A protein surface that mixes charged side chains with exposed backbone and small hydrophobic patches poses an awkward chemical problem. A binder must strip water from its polar groups and repay that cost with well-placed partners, while also fitting the nonpolar patches between them. Our example is a STAS domain-containing protein from an Acidobacteriota bacterium, and the binder is an antibody Fv. All structures and effects described here come from computation, not from experiment.

Target sequence: MSRQDKERKLRLSLETRVTEDVTVICCKGRIAYGAEAAALSGEFAELAPQIRRVVIDLTGVELIDAAGLGALISVALTAQASQCSVTLAAPGGLIRQLLELTRLTSVFELYPTLDAATVASRGQAA

Starting Fv: VH: QVQLVQSGGGLVQPGGSLRVSCAASGFIFISNTMDWVRQAPGKGFEWVGRSRSKAKKFTTEYAASVRGRFTISRHTSEDLLYLELNTVKTEDTAVYFCARNIIIYDDDGNPYFTPAIWGQGTMVTVSS VL: DIQMTQSPSSVSASVGDRVIITCRASQGIDGDLAWYQQKPGRAPRLLIYDAITLDSGVPSRFSGRGSGTEFTLTINSLQPEDFATYYCQQIYSLPLTFGGGTKVEIK

Here is the predicted structure of the unmutated complex.
Amino acid sequence: MSRQDKERKLRLSLETRVTEDVTVICCKGRIAYGAEAAALSGEFAELAPQIRRVVIDLTGVELIDAAGLGALISVALTAQASQCSVTLAAPGGLIRQLLELTRLTSVFELYPTLDAATVASRGQAA
Amino acid sequence: QVQLVQSGGGLVQPGGSLRVSCAASGFIFISNTMDWVRQAPGKGFEWVGRSRSKAKKFTTEYAASVRGRFTISRHTSEDLLYLELNTVKTEDTAVYFCARNIIIYDDDGNPYFTPAIWGQGTMVTVSS
Amino acid sequence: DIQMTQSPSSVSASVGDRVIITCRASQGIDGDLAWYQQKPGRAPRLLIYDAITLDSGVPSRFSGRGSGTEFTLTINSLQPEDFATYYCQQIYSLPLTFGGGTKVEIK
Repeated sequence: MSRQDKERKLRLSLETRVTEDVTVICCKGRIAYGAEAAALSGEFAELAPQIRRVVIDLTGVELIDAAGLGALISVALTAQASQCSVTLAAPGGLIRQLLELTRLTSVFELYPTLDAATVASRGQAA
Repeated sequence: QVQLVQSGGGLVQPGGSLRVSCAASGFIFISNTMDWVRQAPGKGFEWVGRSRSKAKKFTTEYAASVRGRFTISRHTSEDLLYLELNTVKTEDTAVYFCARNIIIYDDDGNPYFTPAIWGQGTMVTVSS
Repeated sequence: DIQMTQSPSSVSASVGDRVIITCRASQGIDGDLAWYQQKPGRAPRLLIYDAITLDSGVPSRFSGRGSGTEFTLTINSLQPEDFATYYCQQIYSLPLTFGGGTKVEIK
């Protein structure tokens, strides 16, 4: 990886899939800067009428800033309004610490792996 | 798992019509932008057209080479994507692939779509 | 339309070799470029998108670089399963357009 490539940060990418009645939103890059953060909450809002159980996979997420935290709170509010459960999975160490410090762990159940989050999501009524 | 299973295709005479189908599973079909891409035998790829998600009212776009002759549509209750080929020409002979996209957002929140998961392909042969 | 020019058209290589494939766009496309692997009779497999991001499950020996008009795909230690044809594709604007392909063959 060249010095220039190393300095170029990943943009937010999203991909969804359905596994055993759980919808997984796979996030990579960053959940940050107003418009990118809003893209996550917007994608969730589009999906919410169609689904009941969601895991947000944070495995590939390198950064969440204040706008990103706001987007996650918006997801929680939309989920409540749509009777949809949302679980967070596999944050890196820094992201996990951020979620704990900001008390988003009181809003979302957080699991260390995608598999654990998926199992927990299936065990809960939406 | 995300899967796209294609059916249809076969032999058709120039000027004829046929339909290629793409059955989606493992994702929320109506919330995804979908593409059709073709590959002539021994050649590279040519994008054919796109159907946007339900949020964009399934609007479609087509390559100039097929506009007015091909139609992309969906059977949303069955998670089926269709490509209807009408007034076909020998130049339309190709393997046709459907694809589902990964979405990438720029700093302004604009989406860009990358064909990521592809169906197995359906051969369409246009021959007199 | 954005023309994508790929080079070389073919490469003869041995297992363990480093292979570099170049893709040039006829205009600036920022980082809006994908790389695909295709084996005969099969659908393409996405390797890299956004010029540099590995798709899930793609081995780390694959890497992408570039922005603007010039892009490269590198295979750092060629494995037997990597003998295939590779294509670049721009996603900057419709119509989506592809490079002509690079066939990586066993020496």

Binder residues carry H: for the heavy chain or L: for the light chain, and target residues have no prefix. Numbering runs sequentially along each chain, not by an antibody convention. Each variant is built on, and compared with, the best design so far, called the template.

At the start, CDR-H3 hydrogen-bonds to the backbone of Leu12 and Leu14, along a target strand. CDR-H1 reaches Val18 and the helix bearing Leu47 and Gln50, while the light chain meets Arg8, Arg11 and Lys28.

Variant 1 combines H:Asp107→Glu in CDR-H3 with L:Ile52→Phe in CDR-L2. The aspartate forms a salt bridge with Arg30 but lies near the like-charged Glu36, and the isoleucine rests on Leu10. The variant ranks better and becomes the template. H:Glu107 keeps the salt bridge without crowding Glu36, whereas L:Phe52 finds no stable contact and L:Thr53 leaves Leu10. Relief of repulsion by the longer side chain is a plausible cause, though the substitutions are not tested separately.

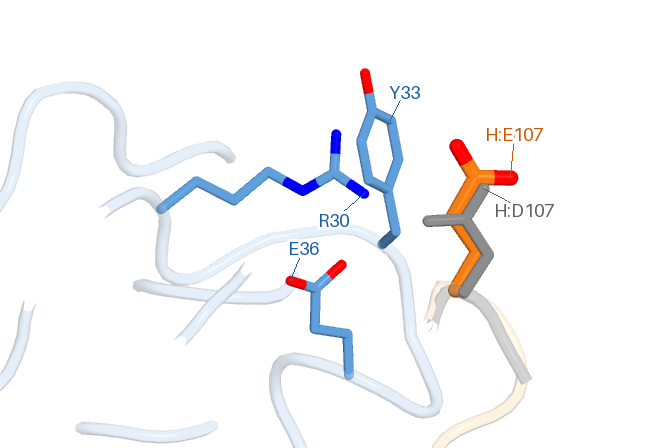
H:Asp107→Glu near Arg30, Tyr33 and Glu36, with the old side chain in gray, the new one in orange and target residues in blue. Here and below, any dashes link polar atoms that lie close in one sampled model; only those that persist from model to model count as bonds in the text.

Variant 2 carries H:Lys57→Gly, H:Tyr105→Phe and L:Gly31→Thr. The lysine has no lasting contact, and the glycine grazes Arg11. The tyrosine pairs its backbone with Leu12, lies against Leu12, Leu14 and Ala39, and hydrogen-bonds to Glu43. Predicted affinity is essentially unchanged, so the template stays. H:Phe105 keeps the backbone bond and packing, now simply resting against Glu43, and L:Thr31 hydrogen-bonds to Arg11. The tyrosine hydroxyl appears dispensable, unless the new bond masks its loss.

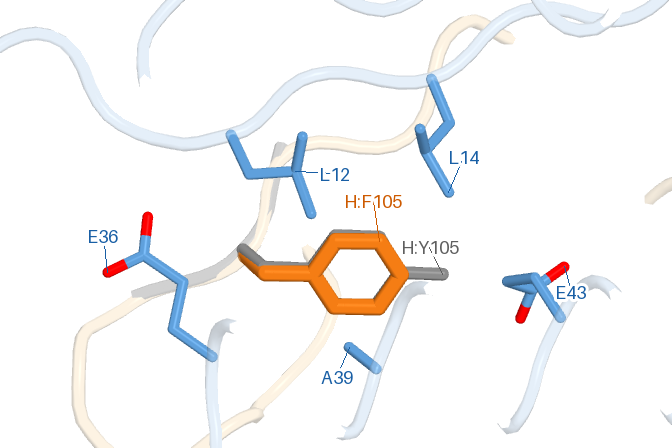
H:Tyr105→Phe beside Leu12, Leu14, Ala39 and Glu43.

Variant 3 pairs H:Tyr105→Asn, at the same hydrophobic patch, with H:Gly109→Val, where the glycine skims Ala35 and Glu36. It ranks far worse, and the complex cannot be modelled reliably. A small polar amide probably covers the leucines poorly, and valine may crowd the helix or restrict the loop.

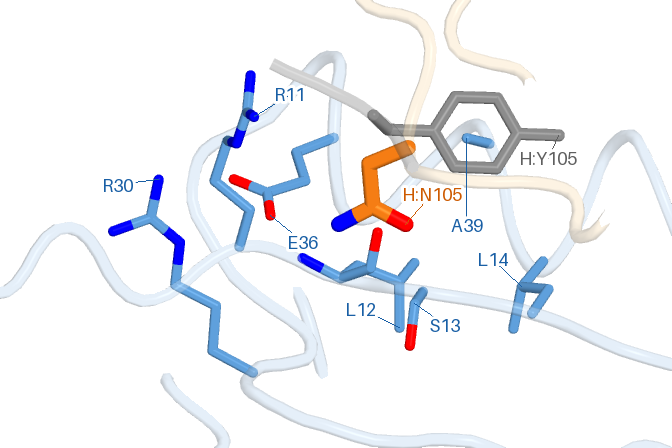
H:Tyr105→Asn, superposed on the template pose, near Leu12, Leu14 and Ala39.

Variant 4 joins H:Ile30→Thr and H:Ser31→Tyr in CDR-H1 with H:Tyr105→Phe. The isoleucine leans on Gln50, the serine on Glu46, and the tyrosine on the leucine patch, with its hydrogen bond to Glu43. The modelled interface improves, and all three substitutions pass into the template. H:Thr30 hydrogen-bonds to Gln50. H:Tyr31 spreads across Thr16, Glu43, Glu46 and Leu47 and supplies the hydrogen bond to Glu43 that H:Phe105 cannot make. Since Phe105 also appears in the neutral variant 2, the gain more likely comes from CDR-H1, where a large ring now spans strand and helix.

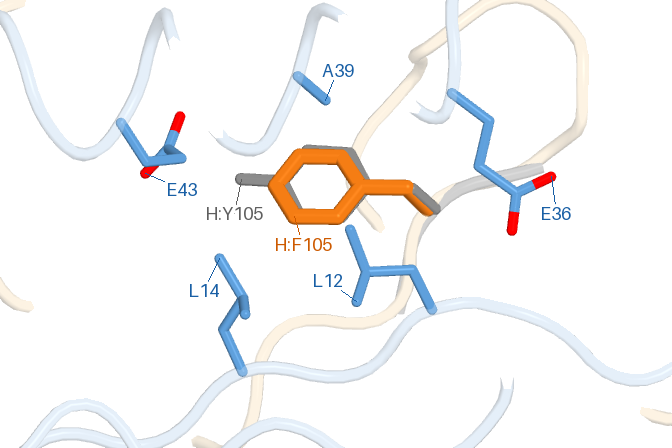
H:Tyr105→Phe with Leu12, Leu14, Glu36, Ala39 and Glu43.

In variant 5 the substitutions are H:Gly26→Lys, H:Ala55→Pro and H:Ile103→Val. The glycine and isoleucine make backbone hydrogen bonds with Val18 and Leu14, respectively, and the alanine touches Glu46. Predicted affinity falls. Those contacts survive, and some packing is even added, including H:Val103 on Leu14. However, H:Thr30 loses its bond to Gln50, and H:Tyr31 loses Thr16 and its bond to Glu43. The cost may therefore be an indirect disturbance of CDR-H1.

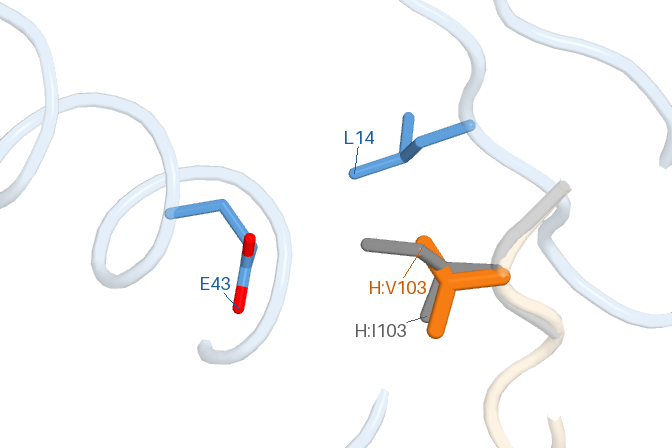
H:Ile103→Val near Leu14 and Glu43.

Variant 6 brings H:Phe27→Ile, H:Phe105→Trp and H:Glu107→Trp. H:Phe27 brushes Thr16, Arg17 and Val18, H:Phe105 covers the leucine patch, and H:Glu107 in this template forms salt bridges with Lys9 and Arg30. The modelled interface deteriorates sharply. H:Ile27 remains peripheral, H:Trp105 keeps its backbone bond but no longer packs against Leu12, and H:Trp107 rests on Glu36. Extra aromatic surface seems a poor exchange for charge pairing and a ring that already fits.

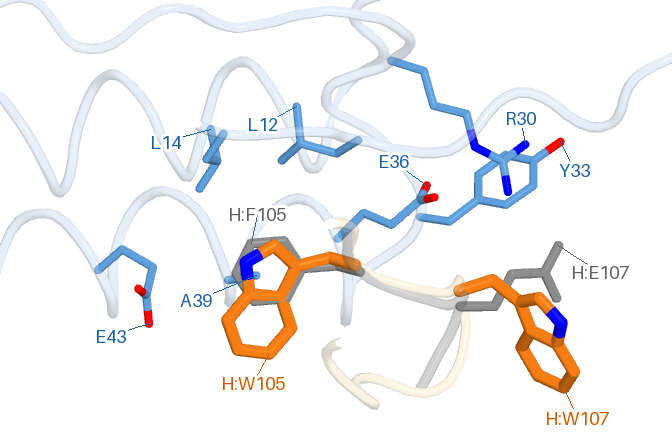
H:Phe105→Trp and H:Glu107→Trp among Leu12, Leu14, Arg30, Glu36 and Glu43.

Variant 7 comprises H:Phe27→Leu, H:Tyr31→Glu and L:Gly31→Arg. The phenylalanine lightly contacts the strand, the tyrosine covers Glu43, Glu46 and their neighbours, and the glycine lies just within reach of Arg8 and Arg11. The combination is predicted to diminish binding greatly. The Fv shifts, bringing H:Glu31 to Ser85 and giving up the contacts from H:Thr30 to Gln50 and H:Glu107 to Arg30. Repulsion is a reasonable suspect, since the original pose would put glutamate among glutamates and arginine among arginines.

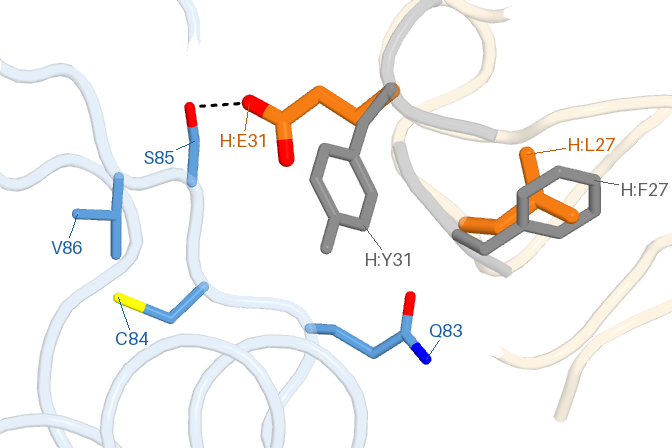
H:Tyr31→Glu and H:Phe27→Leu near Gln83 and Ser85, with the template superposed on the variant.

Variant 8 introduces H:Asn32→Val, H:Ile102→Leu and L:Leu54→Asn. The asparagine grazes Thr16, the isoleucine sits against Glu15, and the leucine's backbone hydrogen-bonds to Lys28. This design ranks much worse. The heavy-chain contacts look the same, but L:Asn54 loses the bond to Lys28. That loss may contribute, although the contacts hardly explain so large a drop.

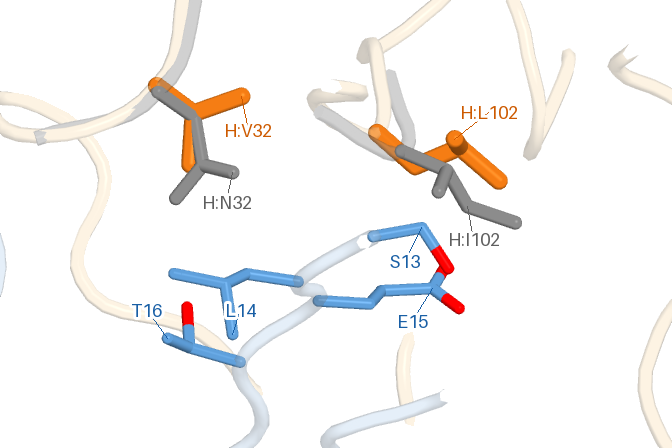
H:Ile102→Leu and H:Asn32→Val beside the strand from Ser13 to Thr16.

Variant 9 makes H:Asp108→Ser, at a residue only marginally in contact with Ala35, and L:Leu54→His, again at the backbone partner of Lys28. It ranks about level with the template, which is retained. H:Ser108 stays marginal, L:His54 preserves the hydrogen bond, and L:Phe52 trades Arg8 for Met1 and Lys9. Position 54 can apparently change side chain provided its backbone stays in place.

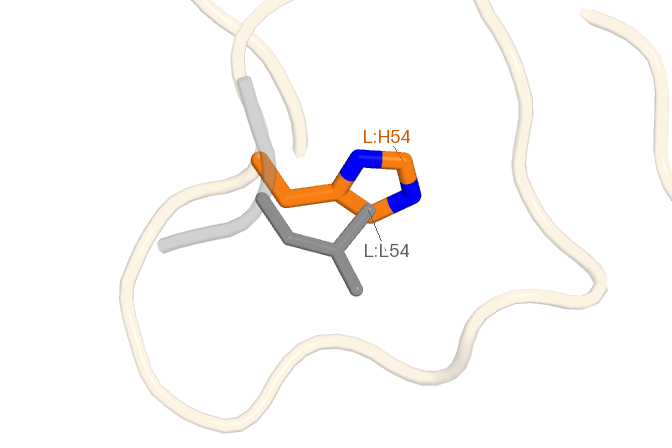
L:Leu54→His, with no target residue near enough to be drawn.

Variant 10 combines H:Ile102→Phe, next to Glu15, with L:Leu54→Val and L:Ser56→Gln, where both original residues hydrogen-bond to Lys28. Predicted affinity falls steeply. H:Phe102 still meets Glu15, but neither light-chain replacement holds Lys28. L:Asp55 is no longer close to the like-charged Glu15, which suggests that CDR-L2 has drawn away, losing more than it gains.

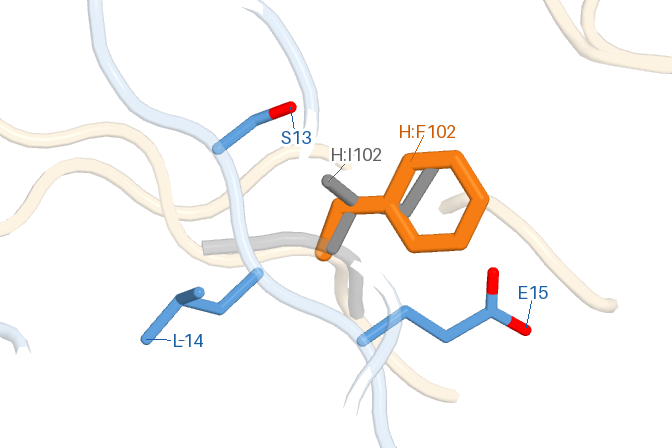
H:Ile102→Phe beside Ser13, Leu14 and Glu15.

Variant 11 couples the reversion H:Tyr31→Ser with H:Arg100→Leu. The tyrosine spans strand and helix, while the arginine forms a salt bridge with Glu15 and a hydrogen bond to the Thr16 backbone. The modelled interface deteriorates severely. The Fv docks differently, with H:Ser31 near Ser85 and H:Leu100 making no persistent contact. Serine suits the original pose in the starting design, so losing the arginine is the likelier cause of the displacement.

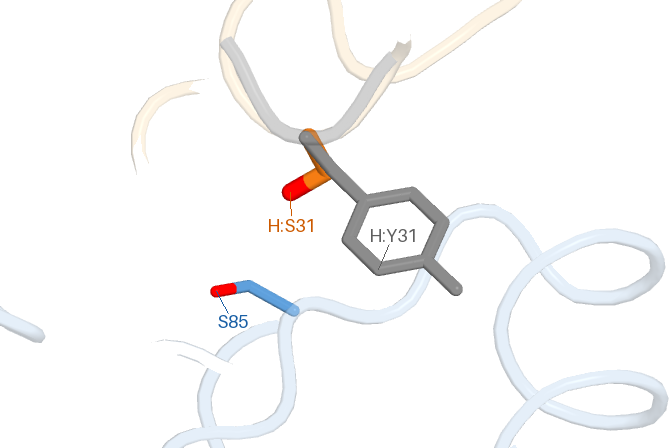
H:Tyr31→Ser near Ser85, with the template superposed on the variant.

Variant 12 has H:Tyr31→Val, at the ring covering Glu43 and Leu47, and H:Gly109→Phe, at the glycine skimming Ala35 and Glu36. It ranks far below the template. In the altered pose, H:Val31 meets Ser85 and H:Phe109 meets Ile73. Valine cannot match the tyrosine's reach, and, as in variant 3, the original site may lack room for a bulky residue at 109.

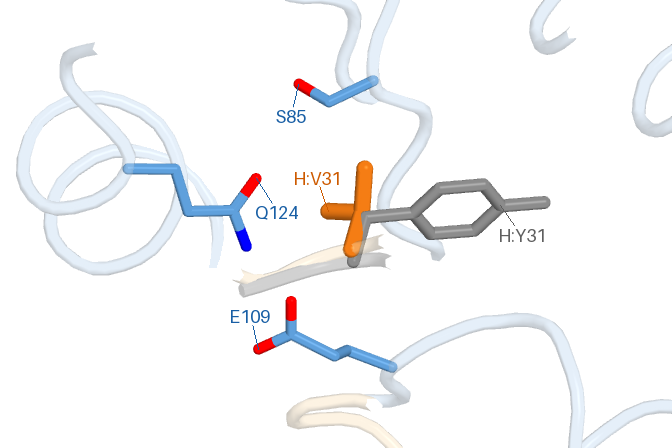
H:Tyr31→Val near the target's Ser85, Glu109 and Gln124, with the template superposed on the variant.

In variant 13, H:Ile102→Leu alters the residue against Glu15, and H:Glu107→Tyr replaces the partner of Lys9 and Arg30. Together they are predicted to diminish binding strongly. H:Leu102 keeps its contact, while H:Tyr31 slips off Thr16. H:Tyr107 hydrogen-bonds to the Lys9 backbone and lies against Arg11 and Glu36, but forms no salt bridge. The missing charge is a likely cause, though Leu102, shared with variant 8, may also be responsible.

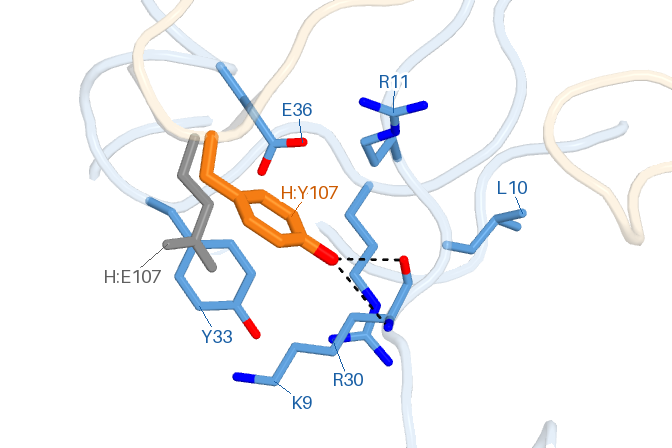
H:Glu107→Tyr among Lys9, Arg11, Arg30 and Glu36.

Variant 14 contains H:Ile104→Pro, L:Asp32→Leu and L:Thr53→Ser. The isoleucine presses against Arg11, the aspartate pairs with its charge, and the threonine lightly touches Arg8 and Lys28. The ranking is much worse, and no trustworthy pose emerges. Arg11 would lose a counter-charge, and proline could distort the stretch of CDR-H3 that pairs with the target backbone.

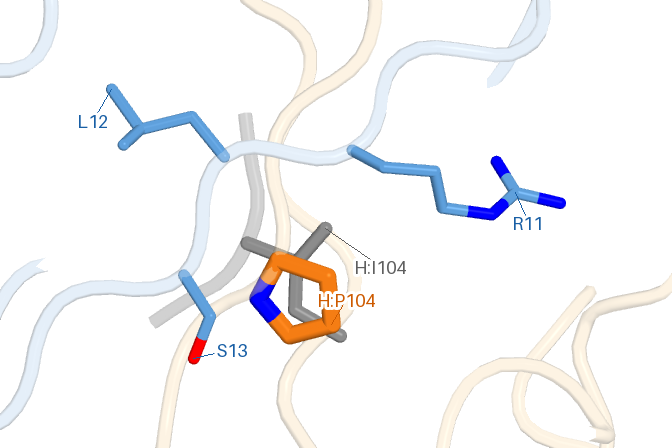
H:Ile104→Pro beside Arg11, Leu12 and Ser13.

Variant 15 carries H:Ile102→Asn, H:Gly109→Trp and L:Asp50→Tyr. The isoleucine contacts Glu15, the glycine lies by Ala35 and Glu36, and the aspartate forms salt bridges with Arg8 and Arg11. Predicted affinity falls a long way. The Fv relocates, with H:Trp109 on Ala66, Leu69, Gly70 and Ile73, H:Asn102 on Gln80, and L:Tyr50 disengaged. Lost charge pairing and bulk at 109 probably both disfavor the original site.

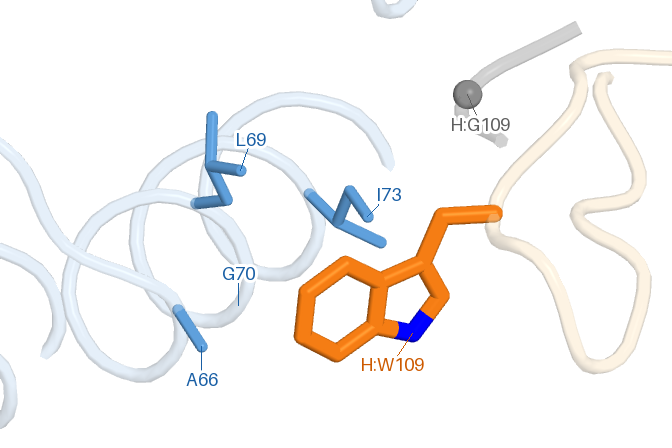
H:Gly109→Trp near Ala66, Leu69, Gly70 and Ile73, with the template superposed on the variant.

The best design overall is variant 4, carrying H:Ile30→Thr, H:Ser31→Tyr, H:Tyr105→Phe, H:Asp107→Glu and L:Ile52→Phe. It ranks far better than the starting Fv, and its interface is predicted with confidence. In this model L:Phe52 lies against Arg8 and Leu10.

Final Fv: VH: QVQLVQSGGGLVQPGGSLRVSCAASGFIFTYNTMDWVRQAPGKGFEWVGRSRSKAKKFTTEYAASVRGRFTISRHTSEDLLYLELNTVKTEDTAVYFCARNIIIFDEDGNPYFTPAIWGQGTMVTVSS VL: DIQMTQSPSSVSASVGDRVIITCRASQGIDGDLAWYQQKPGRAPRLLIYDAFTLDSGVPSRFSGRGSGTEFTLTINSLQPEDFATYYCQQIYSLPLTFGGGTKVEIK

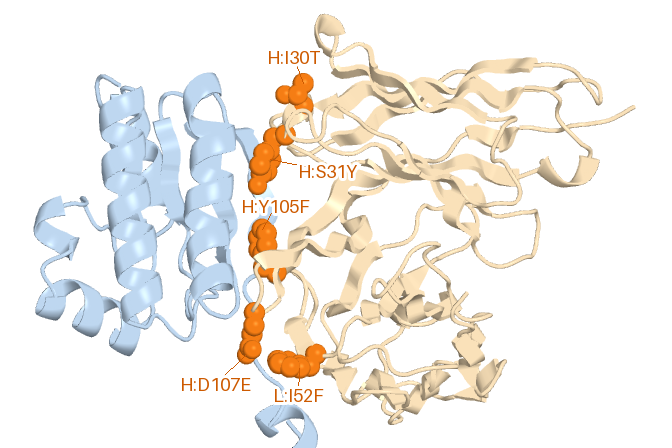
The final complex, with the target in pale blue, the binder in pale orange and side chains that differ from the start as orange spheres.

For this target, the predictions favor a binder that pairs its backbone with Leu12, Leu14 and Val18 and places suitable side chains around that register. They favor phenylalanine or tyrosine at H:105 over the leucine patch, tyrosine at H:31 between Thr16 and the acidic helix, and threonine at H:30 facing Gln50. Charges should be complementary: H:Arg100 for Glu15, H:Glu107 for Lys9 and Arg30, L:Asp32 for Arg11, and L:Asp50 for Arg8 and Arg11. CDR-L2 should keep its hydrogen bonds to Lys28 through positions 54 and 56.

The predictions argue against neutralizing those charged residues, placing like charges together, enlarging H:Gly109, replacing H:Ile102 or putting proline at H:104. Because every variant changes several residues, these preferences are inferences from combinations, best supported where the same pattern recurs.